The target is a phage-related protein from the bacterial family Xanthomonadaceae, possibly a single domain of it. The site lies mostly near its C-terminus, where a helix ends, turns through a glycine-rich loop and continues as a strand. The binder is an antibody Fv with a heavy and a light chain.

Target sequence: MRLRLLTSGQWQVAALIDDRDRCEVLEALNALAANKQTEATAAGFRVWWEQIPAEGPRQLSDAVYHRVDAKNEIYEFCKRAHRVLCFEAGGRLIVCSHVMPKGTQKTPKKEVERAVKLKKEYERALVNGGVEIVEDDE

Starting antibody: VH: QVQLVQSGAEVKKPGASVKVSCKASGYNLKYAPLHWVRQAPGQRPEWMGWIYVLPGLIKYSQKFQDRVNLTRDTSASTVFMELINLRFEDTAIYYCIRSPNKDPWGQGTLVTVSS VL: EIVLTQSPLSLPVTLGQPASISCRSSQDLVDDDGTQGLNWFQQRPGQSPRRLIYKAKNRSSGVPDRFSGSGSGTDFTLRISRVEAEDIGVYYCMQQLQAEKTFGQGTRLEIK

In silico complex, binder last:
């Protein structure tokens, strides 16, 4: 399993690179950055990730970072009209599942299930000694 | 370029220990796990374990778990494999390998156990 | 423990002719994502093993297209379409389905 490093700081934030060498999260963030109405949202996620304290993202306010599934420990960063679903991977690493629009006050169960599926795939790859973080994007 | 450079060959007596280093360059050691594999003369390779710097996990082969210790020095970009209570059958070439399945392997470290 | 059994253990071939090496697993190697957790390695005389094939059928970077992998479940094959002198060595299958990695016994490829 390959993960794209999105932001490096006291904590590392990464996202899945798929079998076609695509990083959906990076592409979504780049699309937000390319739109005048959403560029501040894209920049804001990266600023938050750069500023995660050593103690972790849970030190950020609940408006910024909160749990969306207690059973599987799925979290989201929430800025303006967008959410980034993620999980804490240990060792000061956060793995992002996907970026989604904030259409409702609660994150839909389907989107949480998608993040849970990725977390399970990550955990299996981790046990097999096969998780790699890639610093370079094209 | 990615390189894994291991410490030099060692000769040990039965009951001693050996500590083999593997220095990584051309990538950040935090971002890929290292595996350790050994190969005795004329034998199949044997997997010994892996170490992640990030998120800080270690897994040992069931065969070696009581005698192998994996450690790291992130500031020196180096991982160490220590094997204790050496036996004659521990004579082998020991390799570090960047996962997942990256080339090149480390050049190998011959450990010879003899009386 | 997943046991891998290779056949044959010794394979003499004529240059330019095809070669096939079999690997049989004691357990199904299908992973949760539908891929096969089997790799093939080549070890030339005096060298460390190098990976040829991963996930049963994918060639590693720099591996010639005369090498191919096939199979699924418990039965896997490495094929060399035309053997060259540089192909001499020992070939190992390895399972990567479980954390405990295991290798086959090896197949020694020799030129007649």
């Amino acid at each position: 399993m390959r993960l794209r490093l999105l932001t490096s700081g006291q904590w590392q934030v990464a996202a899945l690179i798929d079998d076609r060498d695509r990083c959906e999260v990076l592409e979504a963030l780049n699309a937000l950055a390319a739109n005048k109405q959403t560029e501040a949202t894209a920049a804001g996620f990266r600023v938050w990730w750069e500023q995660i304290p050593a103690e972790g993202p849970r030190q950020l306010s609940d408006a910024v970072y909160h749990r969306v599934d207690a059973k599987n420990e799925i979290y989201e960063f929430c800025k303006r009209a967008h959410r980034v679903l993620c999980f804490e991977a240990g060792g000061r690493l956060i793995v992002c599942s996907h970026v989604m629009p904030k259409g409702t006050q609660k994150t839909p169960k389907k989107e949480v299930e998608r993040a849970v599926k990725l977390k399970k795939e990550y955990e299996r790859a981790l046990v097999n000694g096969g998780v790699e973080i890639v610093e370079d994007d094209e | 370029q990615v390189q894994l450079v291991q410490s030099g060959a060692e000769v040990k007596k039965p009951g001693a220990s050996v500590k083999v280093s593997c220095k990584a360059s051309g990538y950040n050691l935090k971002y890929a796990p290292l595996h350790w594999v050994r190969q005795a003369p004329g034998q199949r390779p044997e997997w010994m374990g892996w170490i992640y710097v990030l998120p800080g996990l270690i897994k040992y082969s069931q065969k070696f778990q009581d005698r192998v210790n994996l450690t790291r020095d992130t500031s020196a970009s180096t991982v160490f494999m220590e094997l204790i209570n050496l036996r004659f059958e521990d004579t082998a070439i020991y390799y570090c390998i960047r996962s997942p399945n990256k080339d090149p392997w480390g050049q190998g470290t011959l450990v010879t156990v003899s009386s | 423990e997943i046991v891998l059994t290779q056949s044959p253990l010794s394979l003499p071939v004529t240059l330019g002719q095809p070669a096939s090496i079999s690997c049989r697993s004691s357990q199904d190697l299908v992973d949760d994502d539908g891929t096969q957790g089997l790799n093939w390695f080549q070890q030339r005389p005096g060298q460390s093993p190098r990976r040829l094939i991963y996930k049963a059928k994918n060639r590693s970077s720099g591996v010639p297209d005369r090498f191919s992998g096939s199979g699924s479940g418990t039965d896997f094959t490495l094929r060399i379409s035309r053997v060259e002198a540089e192909d001499i060595g020992v070939y190992y299958c390895m399972q990567q389905l479980q954390a405990e990695k295991t290798f086959g016994q090896g197949t020694r490829l020799e030129i007649k």

All structures and outcomes here are computed, and none has been checked by experiment. Numbering runs sequentially along each chain and follows no antibody scheme.

On the target, the helix presents E121, R124, L126, V127 and N128, the turn is G129 and G130, and the strand carries V131, E132 and I133. Target L5, Q12, G90 and L93 lie nearby. The starting heavy chain covers the helix tip, turn and strand, while the light chain meets the helix. Each round mutates the parent sequence, meaning the best design so far, and is compared with it.

Round 1 combines heavy P55T and heavy K102N, and the design ranks far lower. Heavy P55, in CDR-H2, rests against target G90 and L126, while heavy K102, in CDR-H3, only grazes target E132. The mutant cannot be placed reliably on the target, so there are no new contacts to read. Losing a rigid proline or a positive charge near E132 could each matter, and this pair cannot separate them.

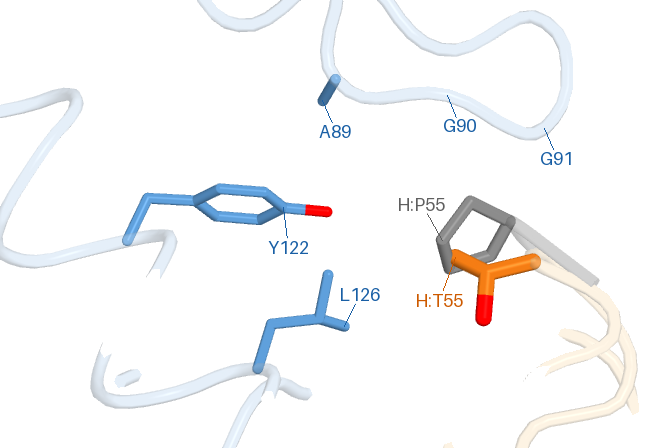
Heavy P55T near target G90, Y122 and L126, with the old side chain gray, the new one orange and target residues blue, as in all the close-ups. Here and below, any dashes link polar atoms that lie close in one sampled model; the text follows the consensus of the predictions, so the two can differ.

With heavy Y31T and light A99N, round 2 also ranks far below the parent sequence. Heavy Y31, in CDR-H1, lies against target L5, I133 and E135 and makes a backbone-to-backbone hydrogen bond with I133. Light A99, in CDR-L3, touches target V127 and hydrogen bonds to N128 through its backbone. No dependable complex emerges. Threonine is probably too small to replace the ring, though the asparagine may share the blame.

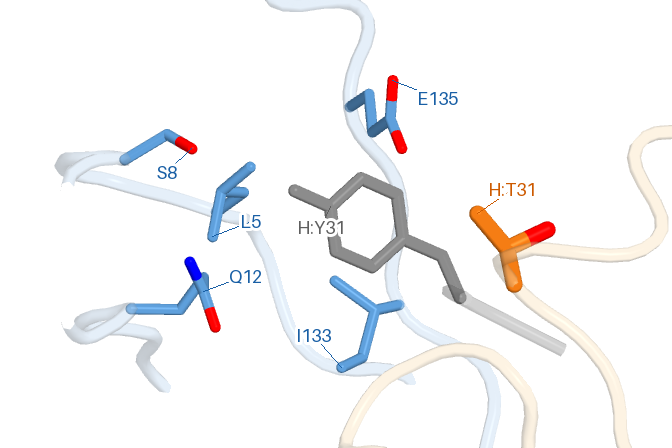
Heavy Y31T beside target L5, Q12, I133 and E135.

Round 3 brings heavy N28G and heavy Y52R, and is expected to give a much weaker binder. Heavy N28 only brushes target E135. Heavy Y52, in CDR-H2, is far more involved, covering target L126, G129 and V131 and hydrogen bonding to the backbone of L126, G130 and V131. The mutant's placement is again uncertain. A charged arginine in this enclosed, largely nonpolar spot is the likelier cause.

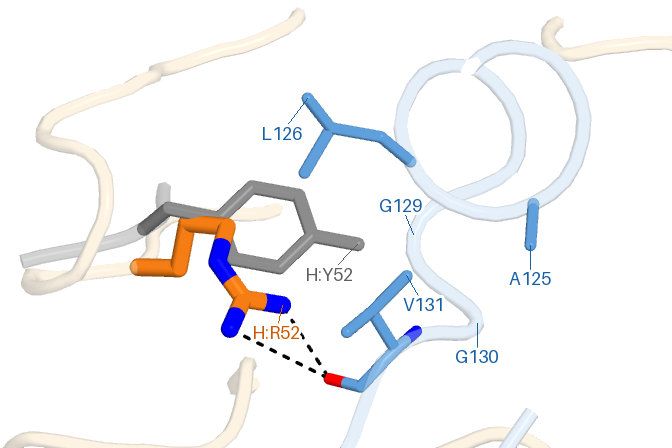
Heavy Y52R at target L126, G129, G130 and V131.

Heavy Y52M and heavy P100A, in round 4, rank much lower too. Methionine keeps only the contact with target V131, and position 100 stays off the target as either residue. Heavy P33 and W50 gain contacts with target G129 and L126 respectively, but W50 loses its hydrogen bond to the V127 backbone. A flexible nonpolar chain seems a poor substitute for the ring, although P100A could also have altered CDR-H3.

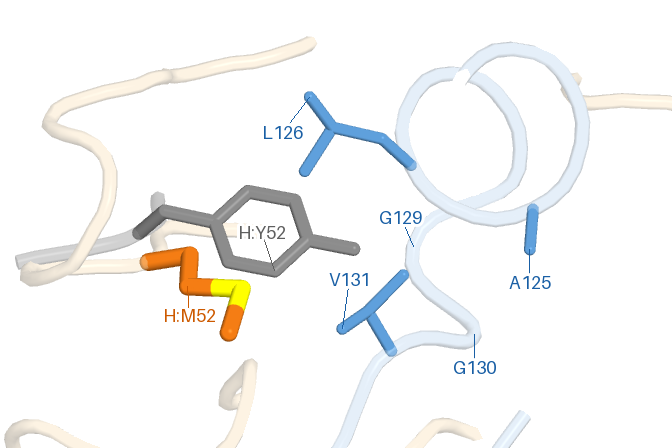
Heavy Y52M at target L126, G129, G130 and V131.

Round 5 makes the single mutation heavy W50L, which is expected to be a weaker binder. In CDR-H2, the tryptophan spans target V127, N128 and G129 and hydrogen bonds to the V127 backbone. Leucine has no side-chain donor and hardly reaches V127 or G129. Heavy H35 also loses its contact and hydrogen bond with G129, and a new contact between heavy K59 and target V127 does not make up for this. The indole appears both to grip the turn and to support its neighbor.

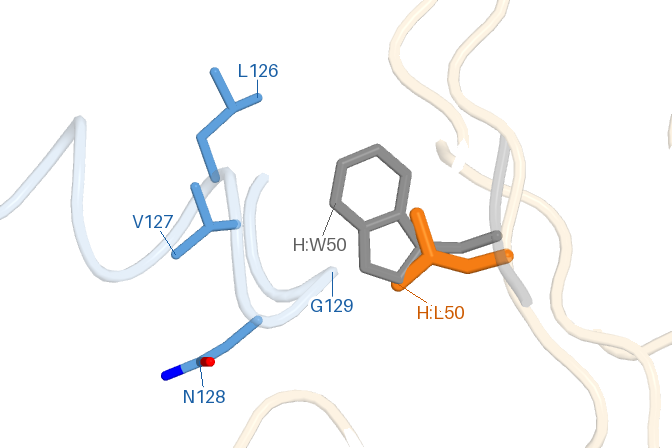
Heavy W50L next to target L126, V127, N128 and G129.

In round 6, heavy Y31F, heavy S99A and light D32I together rank higher. Heavy F31 keeps the tyrosine's contacts and backbone bond, suggesting that the hydroxyl is dispensable. Heavy A99 lightly touches target G129 and E132, where serine made no lasting contact. In CDR-L1, light I32 gives up a salt bridge to target R124 but lies against both E121 and R124, whose carbon stems can accommodate a nonpolar neighbor. Heavy L54 slips off target L93. No one mutation can be credited, and all three enter the parent sequence.

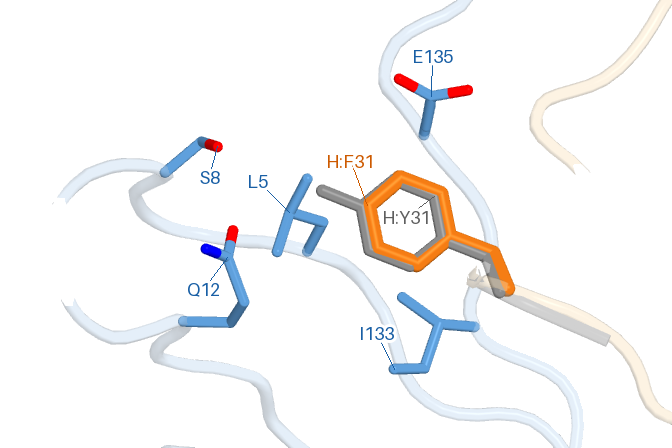
Heavy Y31F beside target L5, Q12, I133 and E135.

Round 7 pairs heavy P33H with light G37M and ranks far lower. In CDR-H1, proline touches only target G129, whereas histidine contacts L126, G129 and V131 and hydrogen bonds to the backbone of L126 and V131. Heavy Y52 loses its G129 contact and its bonds to L126 and G130. Heavy L54 regains target L93, and heavy K102 comes close to the like-charged target R2. Light 37 is away from the target either way. These mixed changes do not clearly explain so large a fall, and the pair is dropped.

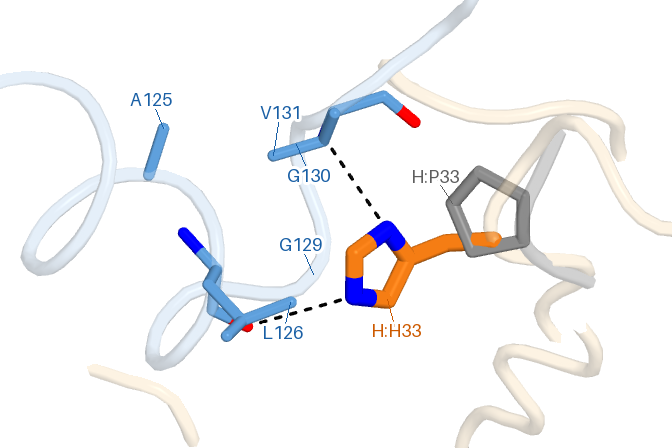
Heavy P33H at target L126, G129, G130 and V131.

The mutations in round 8 are heavy P33F, heavy P55S and light K101S, and a much weaker binder is expected. They replace the residues touching target G129, touching G90 and L126, and hydrogen bonding to the N128 backbone, respectively. The prediction settles on no trustworthy arrangement. Phenylalanine might crowd the turn, and either serine might leave a gap, but the effects cannot be untangled.

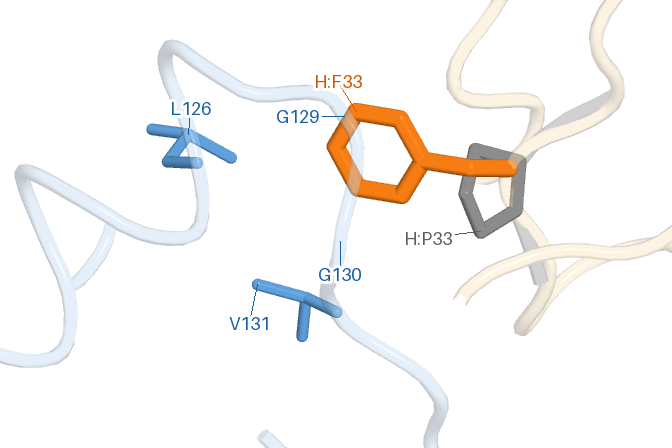
Heavy P33F at target L126, G129, G130 and V131.

Round 9, with heavy P55F, light D31E and light I32F, ranks lower. Heavy F55 adds target G91 and L93 to the proline's contacts, and light F32 touches the same residues as isoleucine. Light E31, however, loses the aspartate's salt bridge to target R124, despite having the same charge. Hydrogen bonds from heavy Y52 to target L126 and from light L97 to R124 also disappear. The added nonpolar contact apparently fails to pay for the lost polar ones.

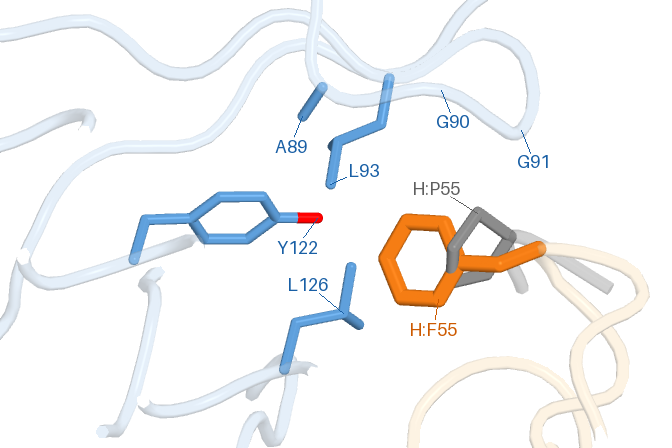
Heavy P55F among target G90, G91, L93 and L126.

Heavy F31K, light D31Y and light L97G make up round 10, which ranks far beneath the parent sequence. They remove the ring against target L5 and I133 and the charge paired with R124. They also put a flexible glycine where the CDR-L3 backbone hydrogen bonds to target R124 and N128. No credible complex is predicted, and any of the three could be responsible.

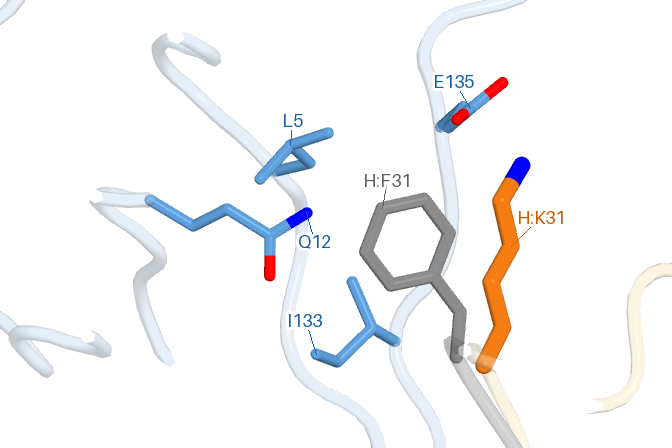
Heavy F31K beside target L5, Q12, I133 and E135.

Round 11 joins heavy K30A to heavy P33H, and the result is expected to be a much stronger binder. Position 30 has no sustained contact with the target before or after. Histidine repeats its round 7 interactions with target L126, G129 and V131, including a backbone-to-backbone bond with V131 that proline, lacking an amide hydrogen, could not donate. Heavy Y52 again cedes its L126 bond and G129 contact, and heavy W50 leaves target N128. Heavy L54 returns to target L93, and heavy K102 again approaches R2.

Similar contacts thus accompany opposite outcomes, so the partner mutation seems to matter. Light M37 may have disturbed the antibody internally, heavy A30 may help indirectly, or both. Heavy K30A and P33H are carried forward together.

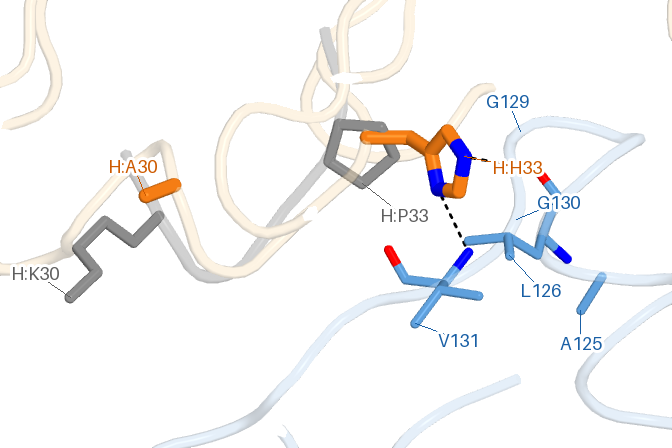
Heavy P33H and heavy K30A, with target L126, G129, G130 and V131.

For round 12, light T35N, light K57S and light A99P give a design that ranks lower. Positions 35 and 57 remain clear of the target. Light P99 loses the backbone bond to target N128 and only skims V127 and N128. CDR-L1 contacts shift as well: light D33 takes over the R124 salt bridge from light D31, and light I32 leaves target E121. Either loop could be the source of the loss.

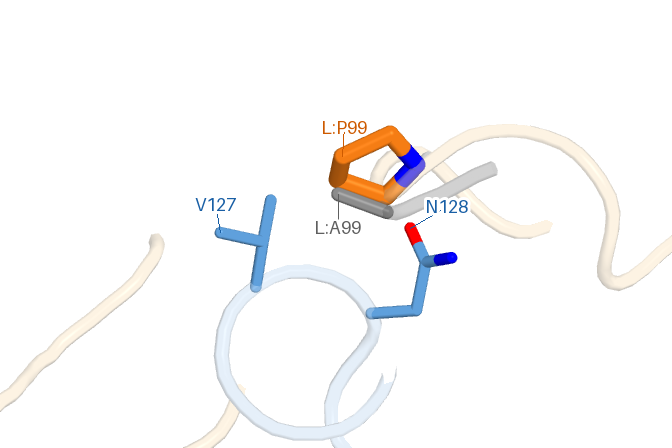
Light A99P next to target V127 and N128.

Heavy Y52F, alone in round 13, is expected to be a stronger binder. In the current parent sequence the tyrosine sits against target L126 and V131 but no longer makes persistent hydrogen bonds, and phenylalanine keeps both contacts. With heavy H33 now bonding to the target backbone, the hydroxyl is probably a buried polar group with no partner, so removing it helps. F52 joins the parent sequence.

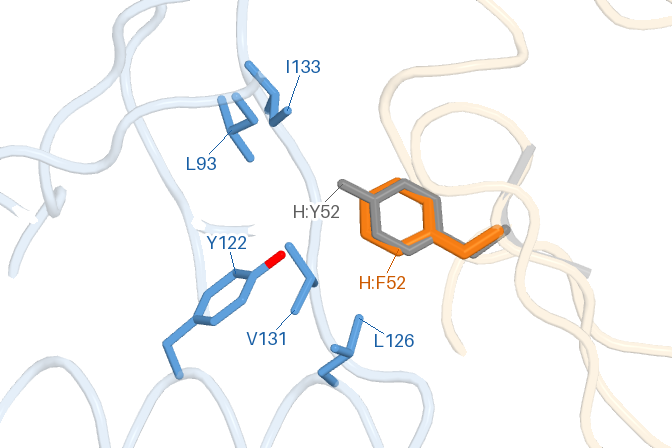
Heavy Y52F among target L93, L126, V131 and I133.

Round 14 tries heavy L54K, which ranks far lower. This CDR-H2 leucine rests on target L93, whereas lysine touches Q12 instead. Heavy N28 gains a hydrogen bond to target E135, but heavy A32 loses contact with E132 and light L97 loses its bond to N128. A charge at this nonpolar patch seems to unsettle even distant parts of the interface.

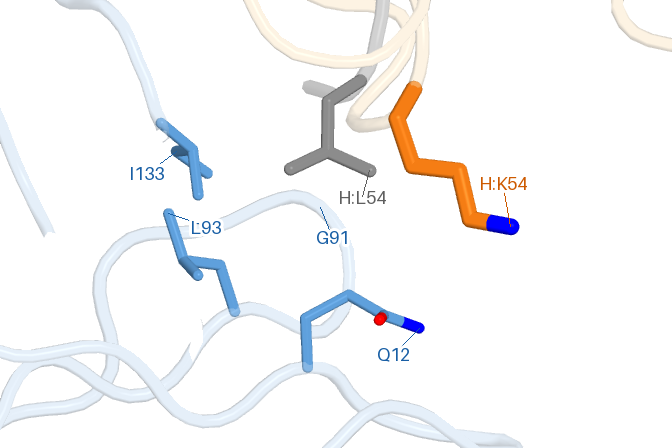
Heavy L54K among target Q12, G91, L93 and I133.

In round 15, light A99P by itself ranks about level with the parent sequence, which stays in place. Proline keeps the contact with target V127 and loses the backbone bond to N128, so that bond appears expendable. This points toward T35N, K57S or the combination as the trouble in round 12, although the parent sequence then still had heavy Y52.

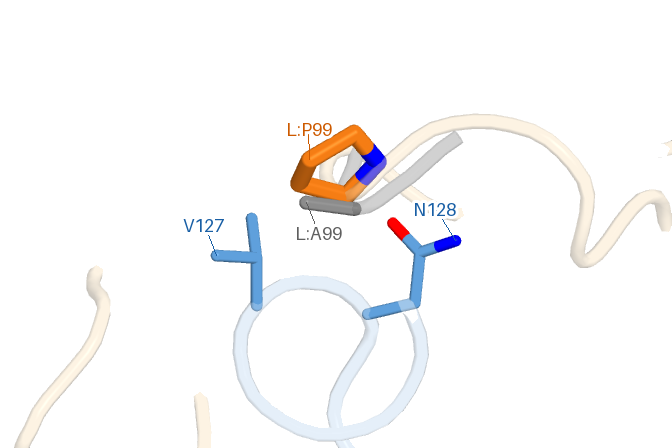
Light A99P next to target V127 and N128.

Light L97W, in round 16, leaves the ranking essentially unchanged and is not adopted. Both residues hydrogen bond to target R124 and N128 through their backbone, which may be why a larger side chain is tolerated. New contacts of light I32 with target K120 and light D33 with E121 bring no clear benefit.

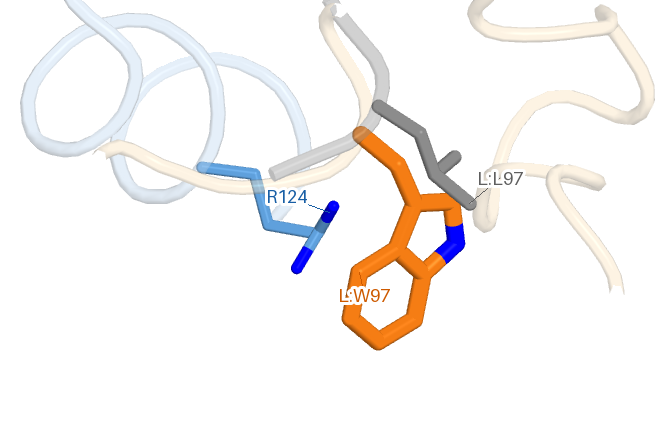
Light L97W near target R124.

The best design overall is the one from round 13, which ranks far above the start and has a confidently predicted interface. It carries heavy K30A, Y31F, P33H, Y52F and S99A, plus light D32I.

Final antibody: VH: QVQLVQSGAEVKKPGASVKVSCKASGYNLAFAHLHWVRQAPGQRPEWMGWIFVLPGLIKYSQKFQDRVNLTRDTSASTVFMELINLRFEDTAIYYCIRAPNKDPWGQGTLVTVSS VL: EIVLTQSPLSLPVTLGQPASISCRSSQDLVDIDGTQGLNWFQQRPGQSPRRLIYKAKNRSSGVPDRFSGSGSGTDFTLRISRVEAEDIGVYYCMQQLQAEKTFGQGTRLEIK

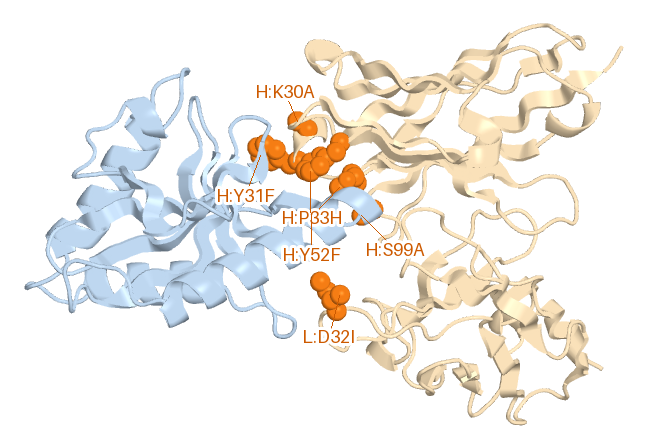
The whole final complex, with the target pale blue, the binder pale orange and side chains that differ from the start as orange spheres.

The predictions favor a binder that meets the exposed backbone of target L126 to V131 with hydrogen-bonding rings: histidine at heavy 33 and 35, and tryptophan at heavy 50. Around these they favor nonpolar side chains, with an aromatic ring at heavy 31 against target L5 and I133, phenylalanine at heavy 52 against L126 and V131 once H33 is present, and leucine at heavy 54 against L93. At the edges, the best model pairs heavy R98 and K102 with target E132 and the short aspartate at light 31 with R124. Light 97 and 99 contribute largely through backbone and accept some variation.

The clearest things to avoid are shrinking heavy W50 and putting lysine at heavy 54. Evidence from combined mutations also argues against losing the rings at heavy 31 and 52 or replacing heavy P55 or light D31. Extra contacts alone do not ensure a higher rank, and mutations away from the target should not be assumed harmless.